Mutating a minibinder against an Opitutae acyl-CoA thioester hydrolase

The surface covered by the binder was a stretch of β-strand on the acyl-CoA thioester hydrolase from Opitutae, together with the helices and loops beside it. All structures and outcomes described here were predicted computationally, and none was tested by experiment.

Target sequence: MIRSETDIRVRYAETDAMGFVHHANYLIWFELARIEMLDALDMPYQKMEEQGYLLPVLKAELNYKQAAYFDDRLKVFCYVKEKPKVRIVIEYEVFRGATMLCSGSTEHAFINREGQPVRPVKSVMESFAQAIDSN

Starting binder, 66 residues: GVYEFDEPNADLYLDGRIIRAPARVIIRIDRDDDGDAVTITTTLYYRDPELGFLMALTIRERFEFN

Computed backbone of the complex, before any changes:
Amino acid sequence: MIRSETDIRVRYAETDAMGFVHHANYLIWFELARIEMLDALDMPYQKMEEQGYLLPVLKAELNYKQAAYFDDRLKVFCYVKEKPKVRIVIEYEVFRGATMLCSGSTEHAFINREGQPVRPVKSVMESFAQAIDSN
Amino acid sequence: GVYEFDEPNADLYLDGRIIRAPARVIIRIDRDDDGDAVTITTTLYYRDPELGFLMALTIRERFEFN
Repeated sequence: MIRSETDIRVRYAETDAMGFVHHANYLIWFELARIEMLDALDMPYQKMEEQGYLLPVLKAELNYKQAAYFDDRLKVFCYVKEKPKVRIVIEYEVFRGATMLCSGSTEHAFINREGQPVRPVKSVMESFAQAIDSN
Repeated sequence: GVYEFDEPNADLYLDGRIIRAPARVIIRIDRDDDGDAVTITTTLYYRDPELGFLMALTIRERFEFN
């Protein structure tokens, strides 16, 4: 499987008046971690767009377990466990030390500029498959 | 319960860009059978202003009480 890790330091602007992180920020942290994972795979969004693909989010799932606070030091893990086809599923975990604060997933479609679901070109598919198959 | 409304200027993040579009919003709020959690499911239907076709985005959020 593909596995990546991103460090987050919770900013004051991300918290409410009681000092808890607003839940909407988890999707932003997922996006950051997803972008960093794709960069590390040499498949950044810009490169895919140059090849004629968009990768919109179709579904997101979040399970909020425990609160995050200002200045928390968090790790966001991304996983891709299954070879993508027209869709790719990415899974996430957010930790403060050993404590899981949130888990979730996003589902994305590969679409062309006409909005039609497409399989990516063979080179992109092989890059994902090779990264997933490496132990 | 279920809530439906039109949002005239929804802000959507798609692949690192912001799309502003009118959206039909459907929000469903459910409590688990055990009462341990609340689940909020939000579905947005919008027409992509650049691509011109109808899109759907579903976000499901589960709030655990422990």

In the starting model, the binder's sixth strand paired with the target strand. Binder Thr58, Arg60, Arg62 and Glu64 made backbone hydrogen bonds along target Leu58, Ala60, Leu62 and Tyr64. At one end, binder Phe53 lay against target Glu114 and Gly115, and at the other, binder Phe63 met target His23 and Tyr64. Each variant was made by mutating the best design so far.

1. L44A/A56G/E64D ranked about level with the starting design, which was kept. Binder position 44 had no stable target contact with either side chain, and position 56 only grazed the target strand. The shorter Asp64 kept the backbone hydrogen bond to target Tyr64 but lost the salt bridge to Lys65, at no evident net cost.

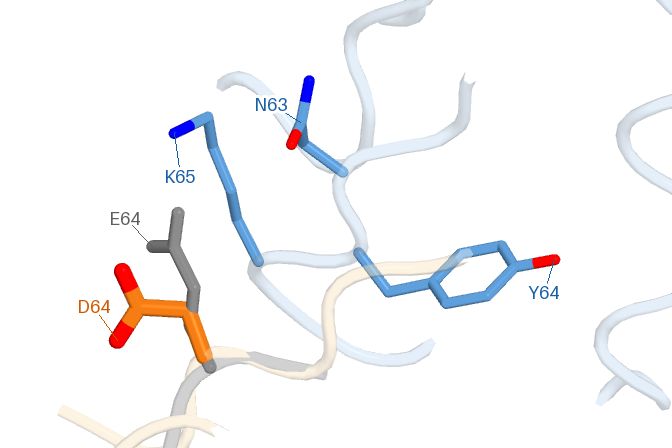
E64D beside target Asn63, Tyr64 and Lys65, with the old side chain in gray, the new one in orange and target residues in blue. Throughout, dashed lines are the polar contacts of just the one model drawn; only those that persist from model to model count as bonds in the text.

2. D15N/R60V increased predicted affinity and became the best design so far. Binder Asp15 had only brushed the target, whereas Asn15 hydrogen-bonded to target Tyr45, to the backbone of Leu55 and, through its own backbone, to Glu31. Binder Arg17 also gained a salt bridge to target Glu49. Val60 kept the strand pairing, trading a salt bridge with target Glu61 for simple packing. A neutral amide may suit the acidic surroundings of position 15 better than a carboxylate, but neither mutation was tested alone.

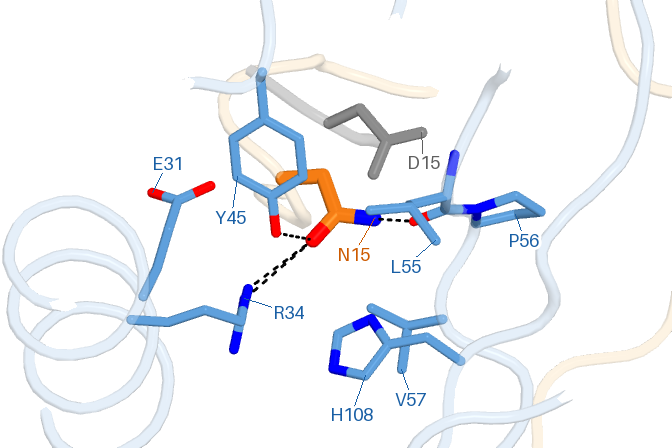
D15N with target Glu31, Tyr45, Leu55 and their neighbours.

3. R17K/L57Y/F63A ranked lower than variant 2. Lys17 did not maintain the salt bridge to target Glu49, and Ala63 gave up the ring that had rested against target His23 and Tyr64. Tyr57 added target Lys59 to the contacts leucine had made. The lost aromatic packing and ion pair were both plausible causes.

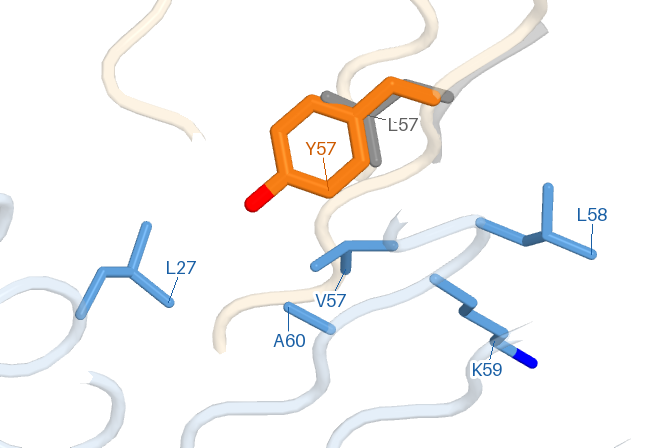
L57Y near target Leu27, Val57, Leu58, Lys59 and Ala60.

4. With V60M/E61W, the modelled interface deteriorated. Met60 made the same contacts as valine. Trp61 reached target His23, Ala24, Leu27 and Leu62, but gave up the glutamate's hydrogen bond and packing with target Tyr64. The extra hydrophobic contact apparently did not make up for what the pair of mutations disturbed.

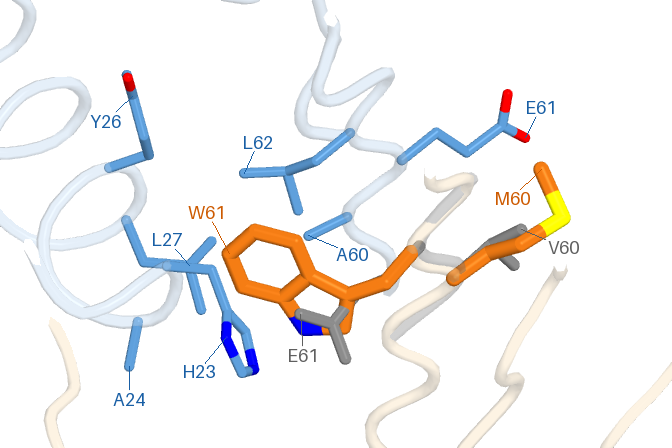
E61W and V60M among target His23, Ala24, Leu27, Glu61 and Leu62.

5. E61K/E64I came out behind in the prediction, and the binder shifted on the target. Lys61 lay against target Tyr64 without the hydrogen bond, while Ile64 lost both the backbone pairing with Tyr64 and the salt bridge to Lys65. Binder Ala56 now paired with target Leu58 and Ala60, suggesting that the strand had slipped out of register. The salt bridge from binder Arg17 to target Glu49 also disappeared.

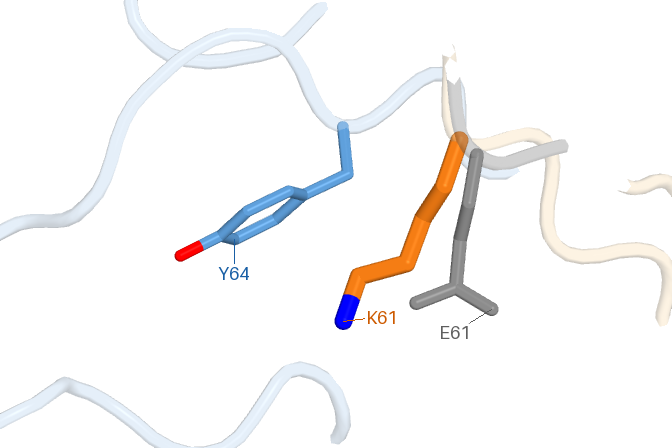
E61K beside target Tyr64, with the old binder superimposed on the new pose.

6. R17Q/E64D left predicted affinity essentially unchanged, and variant 2 stayed in place. The salt bridges to target Glu49 and Lys65 both went, leaving Gln17 and Asp64 with only glancing contacts, while binder Tyr13 gained contact with target Ile28. Neither ion pair seemed essential, which made the loss at position 17 a less likely explanation for variant 3.

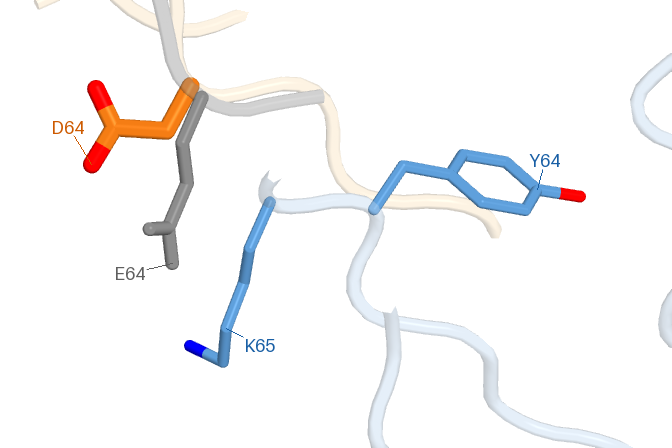
E64D next to target Tyr64 and Lys65.

7. F53L/I59F ranked worse. Leu53 still met target Gly115 but no longer reached Glu114, while Phe59 touched target Leu27 as well as Ala60. Leucine may have covered the target loop less well, or a ring may have fitted poorly at position 59, but the contacts did not settle the matter.

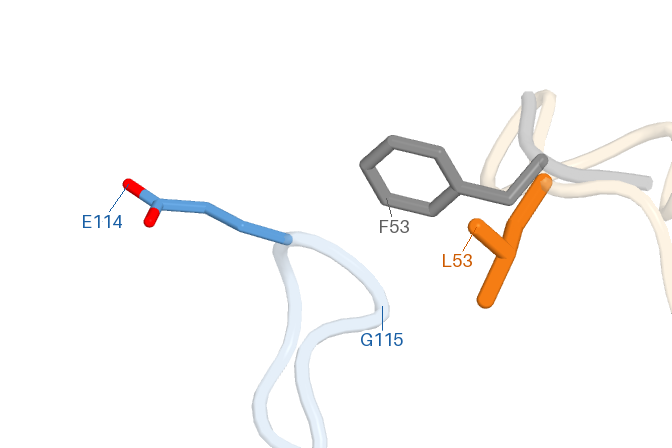
F53L at target Glu114 and Gly115.

8. F53N/V60Y/R62S made no appreciable difference to the ranking and was not kept. Asn53 hydrogen-bonded to the backbone of target Gly115, Tyr60 lay across target Lys59 and Glu61, and Ser62 hydrogen-bonded to target Asn63. Backbone pairing at binder positions 60 and 62 survived, which probably explained their tolerance of such different side chains.

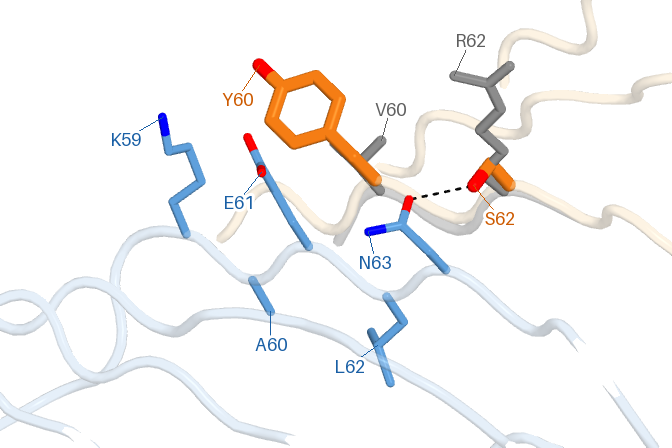
V60Y and R62S along the target strand from Lys59 to Asn63.

9. D48L/M55L came out ahead of variant 2 in the prediction, and both mutations were carried forward. Binder position 48 made no lasting target contact before or after, and Leu55 sat against target Pro56 as methionine had. The gains appeared elsewhere: binder Leu14 settled against target Leu54 and Pro56, and binder Asn15 hydrogen-bonded to target Glu49. Some contacts of binder Gly16, Leu51 and Phe53 were lost. The benefit may therefore have been indirect, through a small change in how the binder sat.

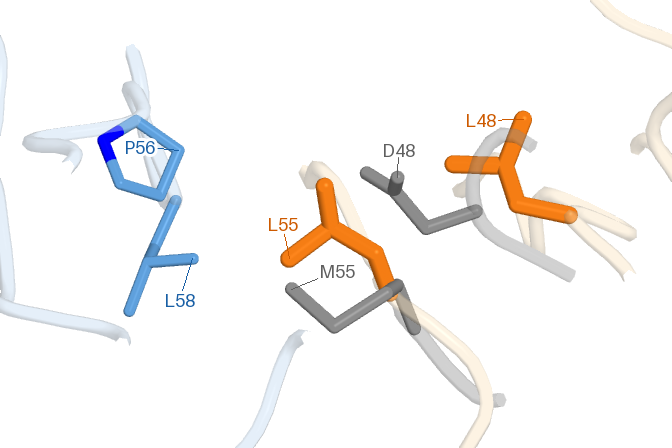
M55L and D48L, shown with target Pro56 and Leu58.

10. L14I/F65V ranked on a par with variant 9, which remained the best design so far. Ile14 preserved the contacts with target Leu54 and Pro56. Binder Phe65 had touched target His23, Tyr64, Lys65 and Gln66, and valine held none of these, so the ring seemed to contribute less than its contacts suggested.

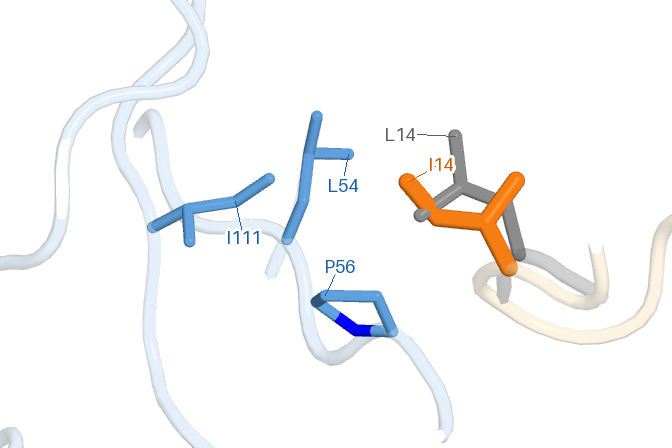
L14I with target Leu54, Pro56 and Ile111.

11. Predicted affinity decreased with T58W/F65E. Trp58 lost the backbone hydrogen bonds to target Leu58 and Ala60, and neighbouring binder Ile59 lost its contact with Ala60. Glu65 made no stable contact. Since removing Phe65 had just been tolerated, disrupted strand pairing was the likelier cause, although the new charge could also have mattered.

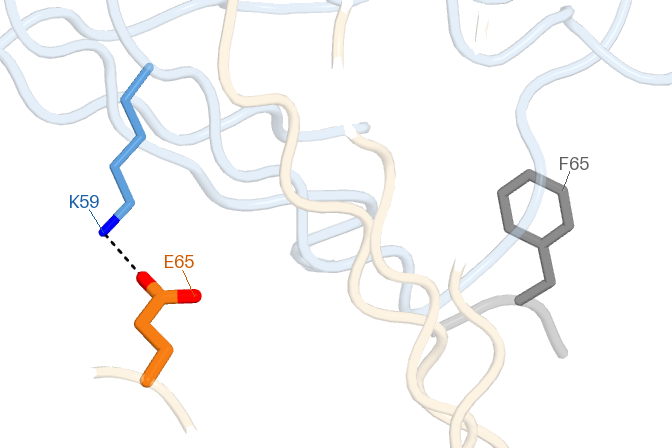
F65E and target Lys59, with the old binder overlaid on the new pose.

12. A56L/F65Q neither raised nor lowered the ranking appreciably and was set aside. Leu56 only skimmed the target strand, much as alanine had, so the larger side chain found nothing more to hold. Gln65 lost the phenylalanine's contacts, again without an apparent penalty.

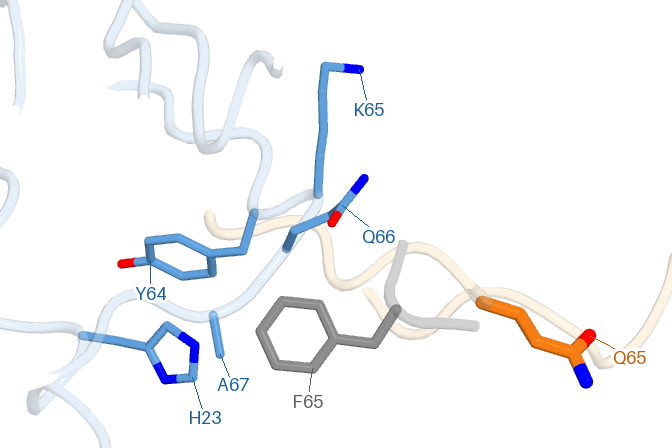
F65Q near target His23, Tyr64, Lys65 and Gln66.

13. L57Y/I59P ranked far worse, and the binder could not be placed reliably on the target. Binder Leu57 and Ile59 had covered the target strand from Val57 to Ala60. Proline lacks a backbone NH and restricts the backbone's shape, so it probably distorted the middle of the pairing strand. Tyr57 had been compatible with a defined pose in variant 3, though it may have added to the damage.

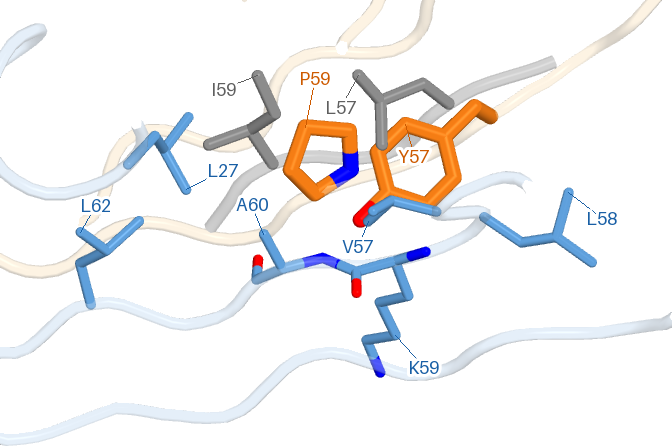
L57Y and I59P laid onto the earlier design's pose, with target Leu27, Val57 to Ala60, and Leu62.

14. L51T/A56T/F63W came out about even with variant 9 and was not adopted. Thr51 added a hydrogen bond to the backbone of target Glu114, while Thr56 stayed at the margin of the interface. Trp63 kept the aromatic packing against target His23 and Tyr64 and also hydrogen-bonded to His23. The new polar contacts brought no net gain.

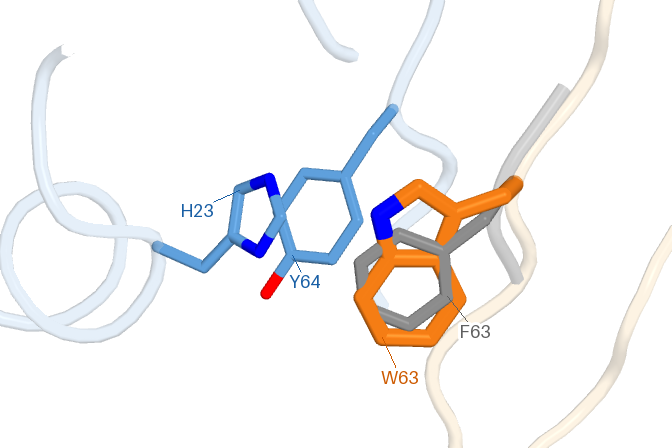
F63W with target His23 and Tyr64.

15. With R62A/E64R/F65M, predicted affinity held steady, and variant 9 was retained. Ala62 lost a salt bridge to target Glu61 but kept its backbone bonds to target Leu62 and Tyr64. Arg64 lost both its strand pairing and the salt bridge to target Lys65, and Met65 had no stable partner. The binder's C-terminal end could apparently loosen while the central pairing held.

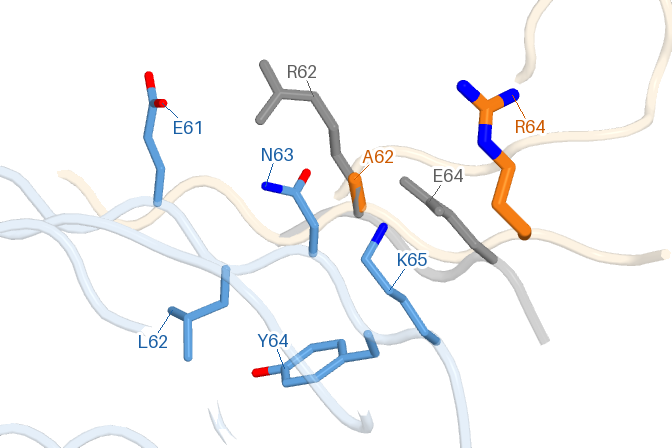
R62A and E64R along target Glu61 to Lys65.

16. T58V/E61K/F65G ranked much the same and was not carried forward. Valine, β-branched like threonine and well suited to strands, preserved the backbone bonds to target Leu58 and Ala60. Lys61 lost the hydrogen bond to target Tyr64 but stayed against that residue, and Gly65 lost the ring's contacts. E61K was thus tolerable here, suggesting that the setback in variant 5 depended on E64I or on the surrounding sequence.

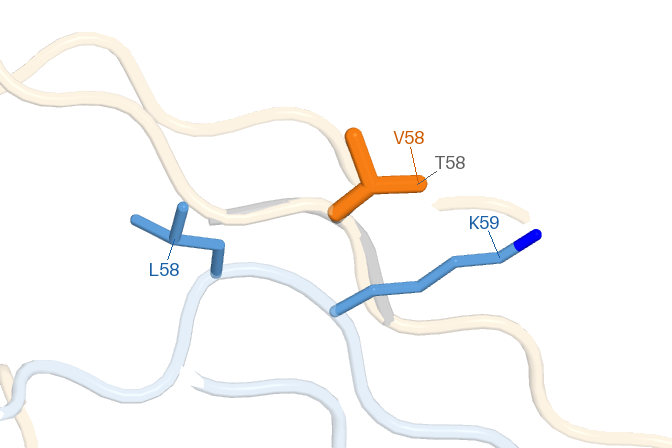
T58V beside target Leu58 and Lys59.

17. The modelled interface deteriorated with N15W/T58W. Trp15 spread over target Arg34, Leu38, Tyr45, Met48, Leu55 and Ile88, but the hydrogen bond to Glu49 was lost, and binder Leu14 left target Leu54. Trp58 kept its strand pairing this time and touched target Lys59, which binder Leu57 no longer reached. Either bulky ring may have displaced useful neighbouring contacts. Both variants containing T58W had fallen behind, but broken pairing could not explain both.

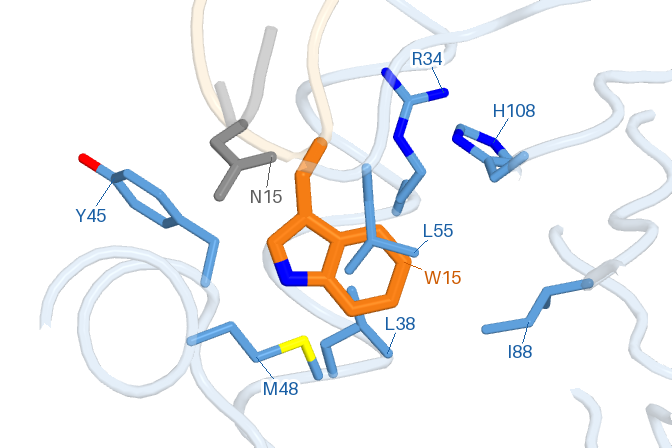
N15W among target Arg34, Leu38, Tyr45, Met48, Leu55 and Ile88.

18. G16Q/I18F/L51Y ranked lower. Gln16 gained packing against target Tyr45, but Phe18 lost isoleucine's contact with target Ile28, and Tyr51 only grazed the loop where leucine had rested on target Glu114 and Gly115. Binder Asn15 also parted from target Glu49. The larger side chains seemed to fit less closely, though none could be singled out.

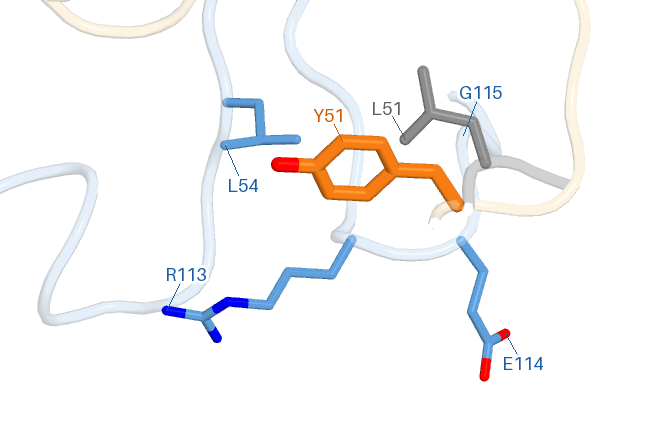
L51Y near target Leu54, Arg113, Glu114 and Gly115.

19. Y13R/R31P/F63W ranked higher than variant 9 and was kept. Binder Tyr13 had touched target Leu27, whereas Arg13 lay along target Ile28 and formed a salt bridge with Glu31. Position 31 of the binder remained without stable target contact, and Trp63 kept the packing against target His23 and Tyr64. Binder Phe53 gained contacts with target Ile111 and Glu114, as did binder Ile59 with target Leu27. The new salt bridge was a plausible source of the gain, since F63W had also appeared in the neutral variant 14, but no mutation was isolated.

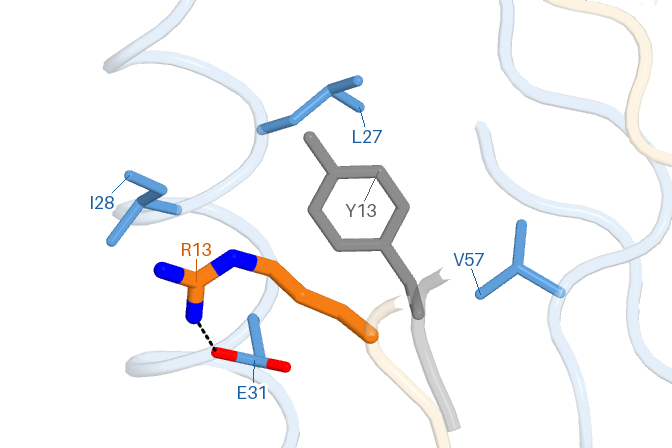
Y13R with target Leu27, Ile28, Glu31 and Val57.

Variant 19 was the best design overall, carrying Y13R/D15N/R31P/D48L/M55L/R60V/F63W. It ranked far better than the starting design, and its interface was predicted with confidence.

Final binder sequence: GVYEFDEPNADLRLNGRIIRAPARVIIRIDPDDDGDAVTITTTLYYRLPELGFLLALTIVERWEFN

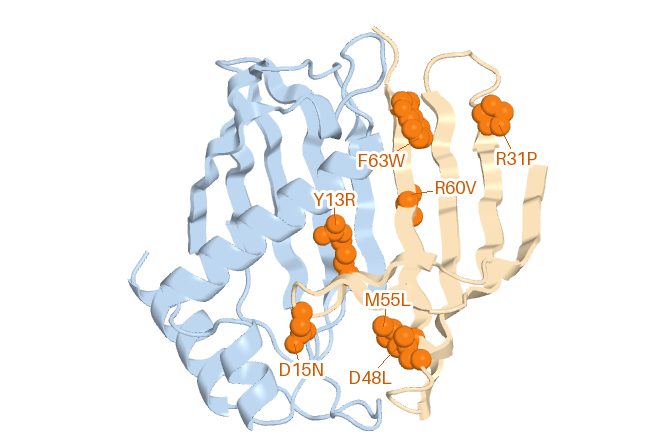
The final complex, with the target in pale blue, the binder in pale orange and side chains that differ from the start as orange spheres.

Against this target, the predictions favored an unbroken binder strand whose backbone at positions 58, 60 and 62 paired with target Leu58 through Tyr64. Threonine or valine suited position 58, while 60 and 62 accepted varied side chains. Aliphatic residues at binder positions 14, 55, 57 and 59 covered target Leu54, Pro56 to Ala60, and Leu27. The better designs also kept phenylalanine or tryptophan at 63 against target His23 and Tyr64, a long polar side chain at 61 against Tyr64, and Phe53 on the target loop around Gly115, although asparagine was tolerated there.

Beside the target's helices, the predictions favored neutral polar or basic binder residues: Asn15 hydrogen-bonding to target Glu49 and the Leu55 backbone, and Arg13 facing target Glu31. The salt bridges from binder positions 17 and 64 and the ring at 65 appeared dispensable. The clearest thing to avoid was proline within the pairing strand. Large aromatics at binder positions 15, 18, 51, 57, 58, 59 and 61 also occurred only in variants that ranked lower, though always alongside other mutations.